# Changing a minibinder against a DUF302 domain-containing protein

The starting design is an 86-residue helical minibinder that rests its first and third helices against a DUF302 domain-containing protein from the Terrabacteria group.

Target: MSNYAMKTILSGDLIEVRTRAVEALKAQGFGILSEIDVQKTLKEKLGLEYEPYLILGACNPNLARQALDTDRDIGLLLPCNVVLRQLEGEVEVSILDPEAMFSLTEEATRRQLEPLAQEARVRLSRALQTLEEAP

Starting design: SAKEIIESLKARGLDDAAAFLEANPGVDYHQARYEFLLETREERKKAREEIQKKYADELSEAEISALYRRYVRREFRAYLKKKAAQ

Binder helix 1 lies along a target helix, meeting its V122, R126, Q129 and E133. On binder helix 3, H30 touches the same target helix, while Y34, L37 and L38 gather around target I9 on a strand. Further along, R41, R44 and K45 face the target's acidic E88 and E90.

All structures here are predicted, and the binding outcomes are computed from them, not measured. Each mutant is compared with its parent, the best design so far. Residues belong to the binder unless marked as the target's.

## E4→D and R12→F

Q: What do E4→D and R12→F do to target engagement?

A: Stronger engagement is predicted, and this mutant becomes the parent. D4 still touches target V122 but drops the salt bridge to target R126. F12 trades a salt bridge for packing against target Q129, T130 and E133, and L14 now meets target E133. The ring's broad surface may outweigh the lost charge pairs, though neither change is tested alone.

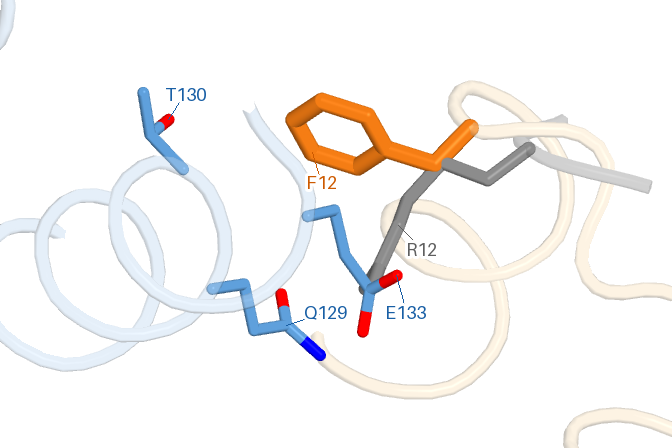
R12→F beside target Q129, T130 and E133, with the old side chain gray, the new one orange and target residues blue. Only one of the repeated predictions is pictured each time, with dashes for its possible hydrogen bonds; the text counts only contacts that most of the models share.

## S8→K and F12→H

Q: If we introduce S8→K and F12→H, should the binder improve?

A: No, expect a decline. In the parent, S8 hydrogen-bonds to target Q129 and F12 packs nearby. The mutant cannot be placed reliably, so what the longer lysine and more polar ring do is unclear.

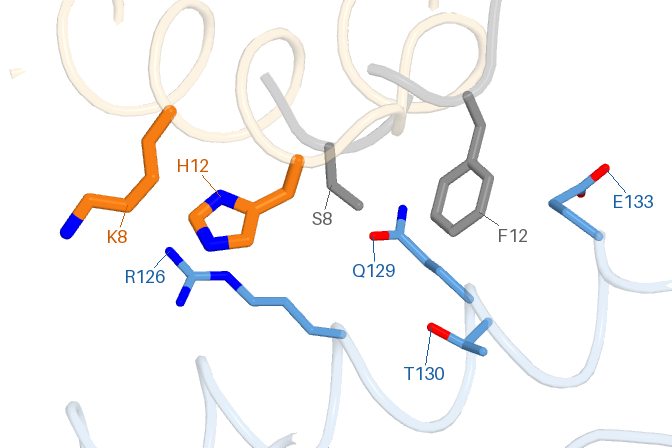
S8→K and F12→H, laid onto the parent's pose, near target R126, Q129, T130 and E133.

## D4→E and F12→S

Q: Is the mutant with D4→E and F12→S worse at binding than the parent?

A: Yes, it is predicted to be worse. E4 only grazes target V122, the small S12 loses the ring's contacts, and H30 shifts from target L128 to target Q129. This fits a need for bulk at position 12.

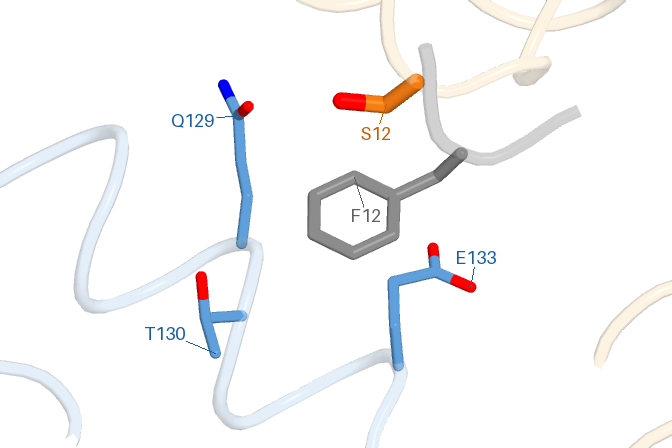
F12→S beside target Q129, T130 and E133.

## S8→T and L14→A

Q: Were the binder to carry S8→T and L14→A, how would it fare?

A: It is expected to beat the parent, and both changes carry forward. T8, with its extra methyl, packs against target Q129 where serine made a hydrogen bond, while A14 largely withdraws from target E133. I5 gains packing and a backbone hydrogen bond with target Q129, which F12 leaves for target A134. Helix 1 may be settling more snugly.

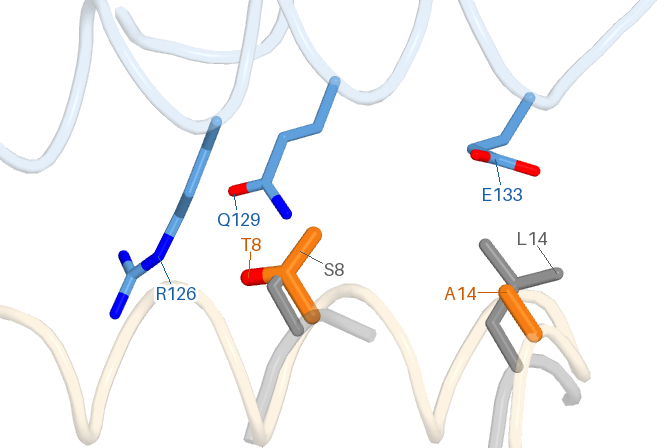
S8→T and L14→A with target R126, Q129 and E133.

## F12→K and H30→L

Q: In short, what is the expected effect of F12→K and H30→L?

A: They are expected to diminish binding. K12 replaces the ring's packing with a hydrogen bond to the backbone of target Q129. H30 fits against target M6, S125 and L128 and hydrogen-bonds to that serine, whereas leucine lacks a polar side chain and only skims the surface. I5 also loses hold of target Q129.

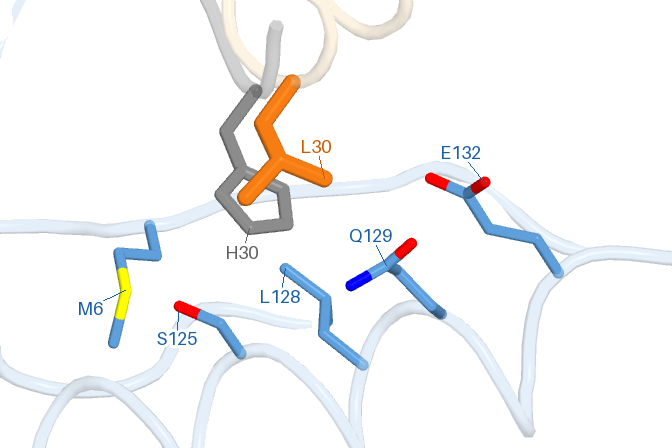
H30→L among target M6, S125, L128, Q129 and E132.

## H30→D and R41→Y

Q: Predict the consequence of H30→D and R41→Y for target engagement.

A: Far weaker engagement is predicted, with no dependable pose. The parent's R41 touches target L87, bonds to the backbone of target E88 and pairs with target E90. Tyrosine lacks the charge for that pairing, and aspartate removes the H30 ring, so either could contribute.

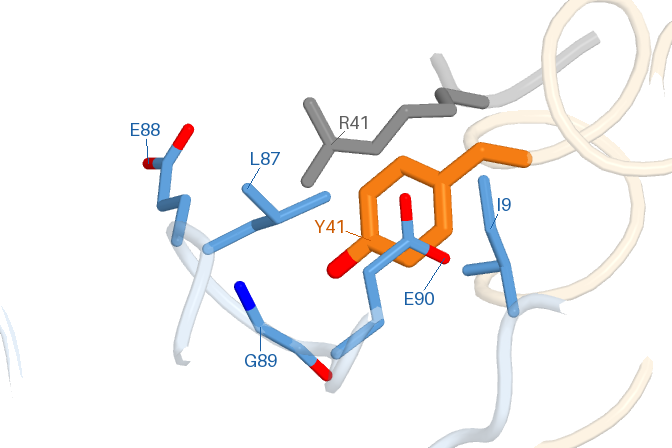
R41→Y near target I9, L87, E88 and E90.

## D57→G and K81→E

Q: Should we expect D57→G and K81→E to improve the binder?

A: Yes, improvement is expected, and this is the new parent. Neither position 57, in a loop, nor 81, on helix 4, steadily touches the target before or after. Elsewhere, R33 loses its salt bridge to target E132. The contacts do not explain the gain.

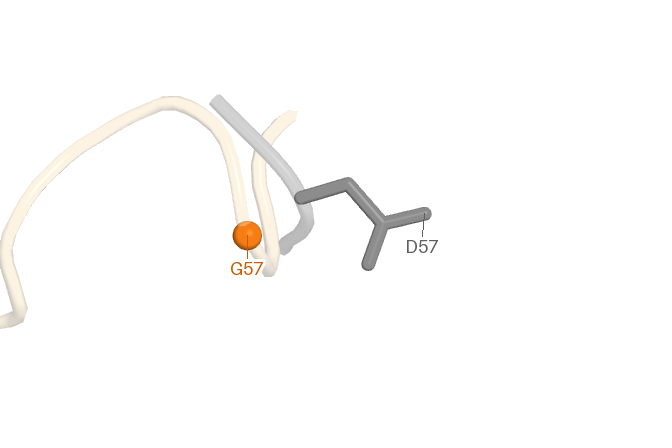
D57→G, with no target residue near enough to draw.

## T8→H and Y68→D

Q: Does the mutant with T8→H and Y68→D bind worse than the parent?

A: Yes, far worse in the prediction. H8 adds packing against target R126 and a hydrogen bond to target Q129, and D68 bonds to target S11, which tyrosine only brushed. However, R41 loses its bond to target E88, R69 leaves target P135, and R73 loses its salt bridge to target E133. The new bonds may come at the expense of the wider fit.

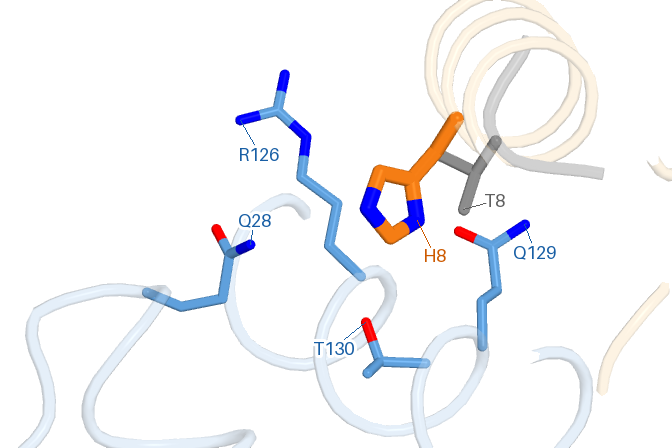
T8→H near target Q28, R126, Q129 and T130.

## I5→S and L38→F

Q: How would a binder carrying I5→S and L38→F fare?

A: It is predicted to fare far worse and has no trustworthy placement. In the parent, I5 rests against target Q129 and L38 against target I9. Serine may offer too little nonpolar surface, or phenylalanine too much bulk.

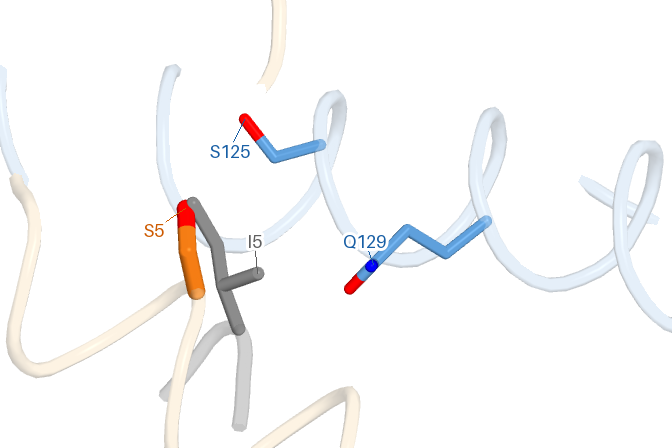
I5→S beside target S125 and Q129.

## I5→V and R73→N

Q: Briefly, how should I5→V and R73→N affect binding?

A: Expect diminished binding. V5 preserves isoleucine's contacts with target Q129. The shorter, neutral N73 hydrogen-bonds to target E133 but cannot keep arginine's salt bridge. L38 also leaves target I9 and R41 loses its bond to target E88, so the cost may be spread out.

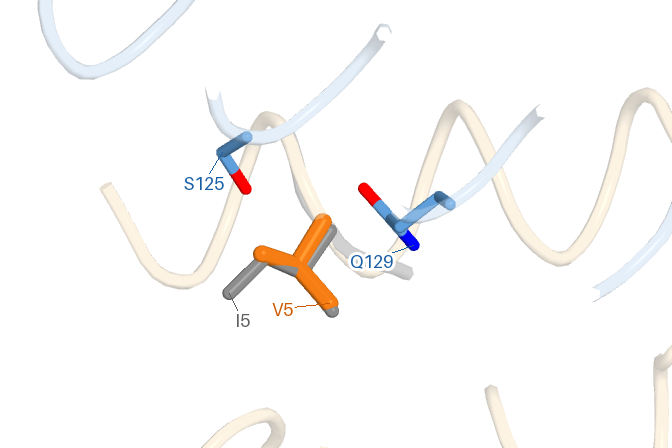
I5→V beside target S125 and Q129.

## D4→I and R48→S

Q: Predict how D4→I and R48→S alter target engagement.

A: Little difference is predicted, and the parent stays. I4 keeps the packing against target V122 without the salt bridge that D4 makes to target R126 in this parent. S48 gives up a faint touch on target S11. Neither lost contact appears essential.

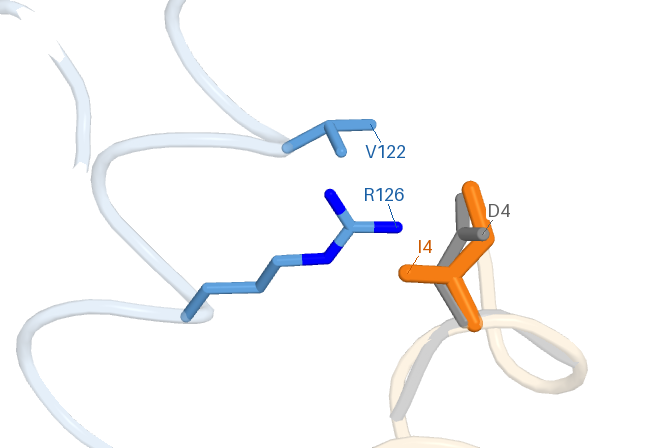
D4→I beside target V122 and R126.

## F12→M and Y68→T

Q: If we introduce F12→M and Y68→T, should we expect improvement?

A: No, expect a steep decline. M12 still meets target T130 and E133 but misses target A134, and T68 loses a light contact with target S11. H30 stops packing against target S125, and R33 no longer pairs with target E133. Flexible methionine may replace a flat ring poorly, though its effect is not isolated.

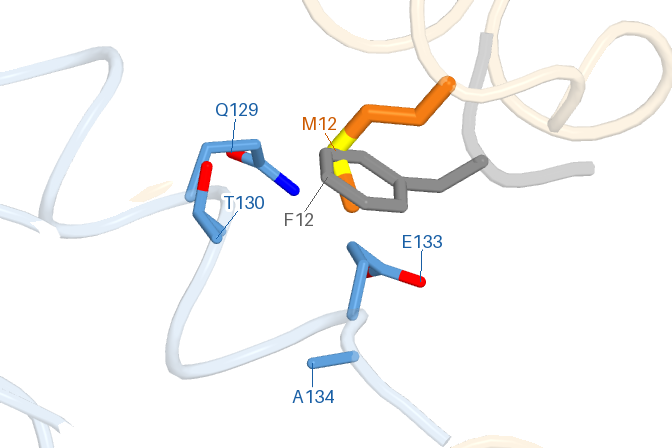
F12→M with target Q129, T130, E133 and A134.

## H30→V and R33→K

Q: Is the mutant with H30→V and R33→K a poorer binder than the parent?

A: Yes, it is modelled as far poorer. V30 loses histidine's packing and hydrogen bond, merely grazing target K7. K33 hardly reaches target E132 and E133, which arginine engaged, and Y29 lets go of target Q129 and E132. Keeping the positive charge does not preserve these contacts.

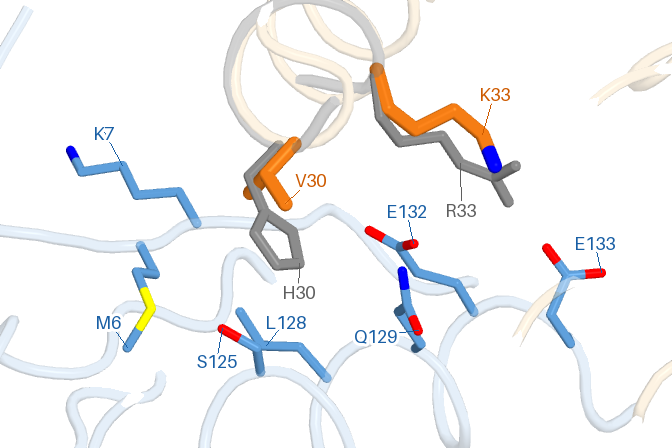
H30→V and R33→K among target K7, S125, L128, E132 and E133.

## H30→F and Q31→E

Q: Were the binder to carry H30→F and Q31→E, how would it compare?

A: It is predicted to be on par with the parent, which is kept. F30 lacks histidine's hydrogen bond but lies against target S125, L128 and Q129, while E31 loosens the contact with target M1. Set beside the leucine, aspartate and valine mutants, this suggests that a ring matters more at position 30 than the bond.

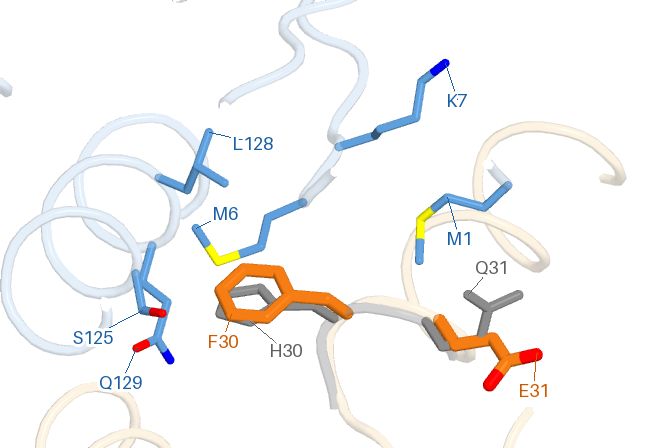
H30→F and Q31→E near target M1, M6, S125, L128 and Q129.

## I5→S and Y34→F

Q: What should I5→S and Y34→F do to binding?

A: They are expected to diminish it greatly, and no reliable pose emerges. The parent's Y34 packs against target M1, K7, T8, I9 and E92 and hydrogen-bonds to that glutamate. Phenylalanine lacks the hydroxyl, but I5→S also appears in an earlier steep decline, so the cause is uncertain.

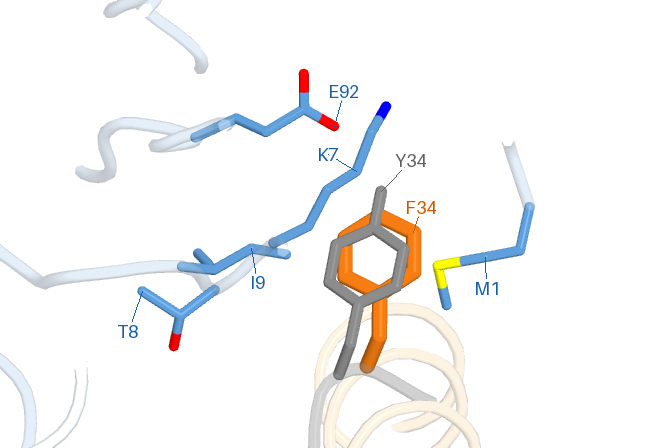
Y34→F among target M1, K7, T8, I9 and E92.

## F12→E and R41→K

Q: Predict the consequence of F12→E and R41→K for engagement.

A: Much weaker engagement is predicted. Both positions lose steady contact, and D4, I5 and L9 shed contacts along the target helix. E12 may be repelled by target E133, while lysine may lack the reach and hydrogen bonding that arginine brings to target E88 and E90.

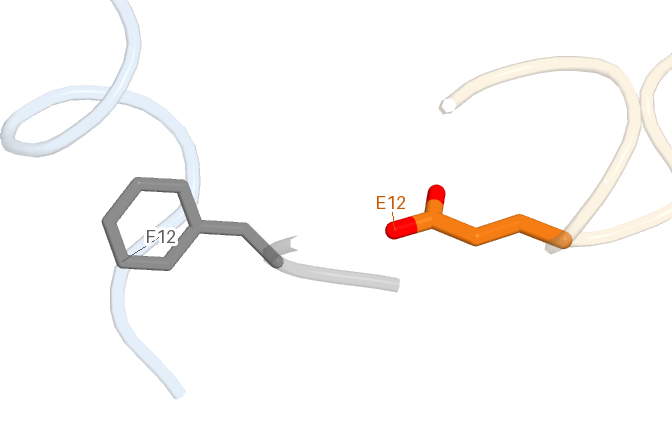
F12→E, with the parent laid onto the mutant's pose and no target residue near enough to draw.

## T8→Q and Y34→D

Q: Would T8→Q and Y34→D improve the binder?

A: No, expect a large decline, with the placement left uncertain. Aspartate removes the Y34 ring and could put a negative charge beside target E92. The longer glutamine might also disturb threonine's fit against target Q129.

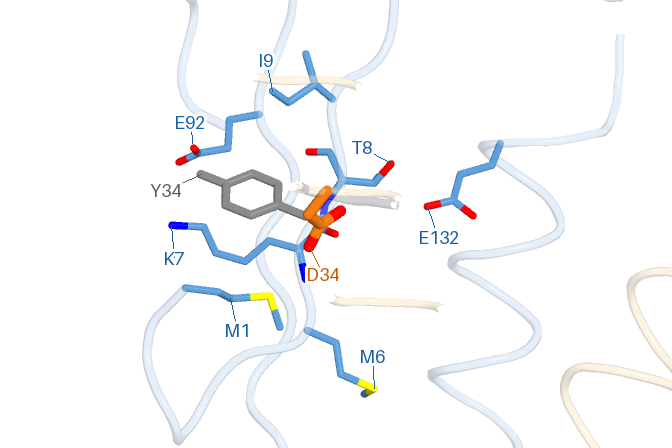
Y34→D, laid onto the parent's pose, near target M1, K7, T8, I9 and E92.

## Y34→R and L38→K

Q: Is the mutant with Y34→R and L38→K worse at binding than the parent?

A: Yes, it is predicted to be far worse and finds no convincing pose. Both original residues cover target I9, a nonpolar side chain that probably suits charged replacements poorly.

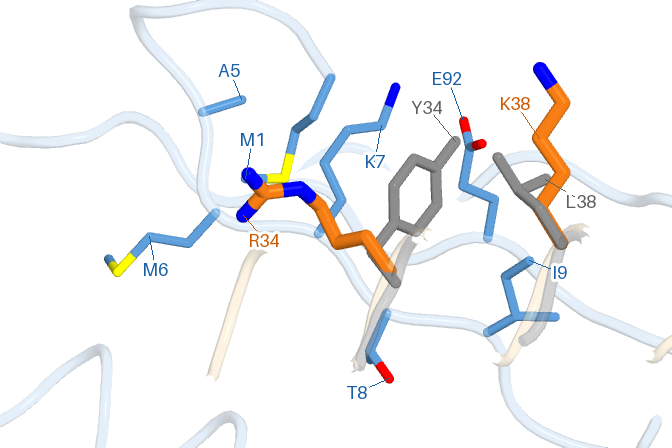
Y34→R and L38→K, laid onto the parent's pose, near target M1, K7, I9 and E92.

## The final design

The best design carries E4→D, S8→T, R12→F, L14→A, D57→G and K81→E, and is predicted to bind far better than the start, with a confidently modelled interface.

Final sequence: SAKDIIETLKAFGADDAAAFLEANPGVDYHQARYEFLLETREERKKAREEIQKKYAGELSEAEISALYRRYVRREFRAYLEKKAAQ

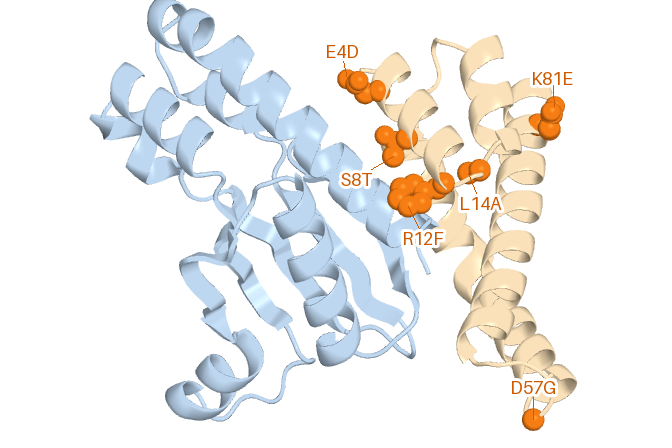
The final complex, with the target pale blue, the binder pale orange and side chains that differ from the start as orange spheres.

## What this target wants

Because the changes come in pairs, these preferences are inferences. On helix 1, the predictions favor I5 and a compact T8 against target Q129, and a nonpolar ring at 12 against target T130, E133 and A134. Position 4 appears to accept aspartate or isoleucine.

On helix 3, they favor histidine or phenylalanine at 30, and Y34 with L37 and L38 around target I9. Arginines suit the acidic patches: R33 and helix 4's R73 at target E133, and R41 and R44 at target E90.

The predictions argue against small or charged residues at 12, serine at 5, losing the ring at 30, charges at 34 or 38, and replacing R33, R41 or R73.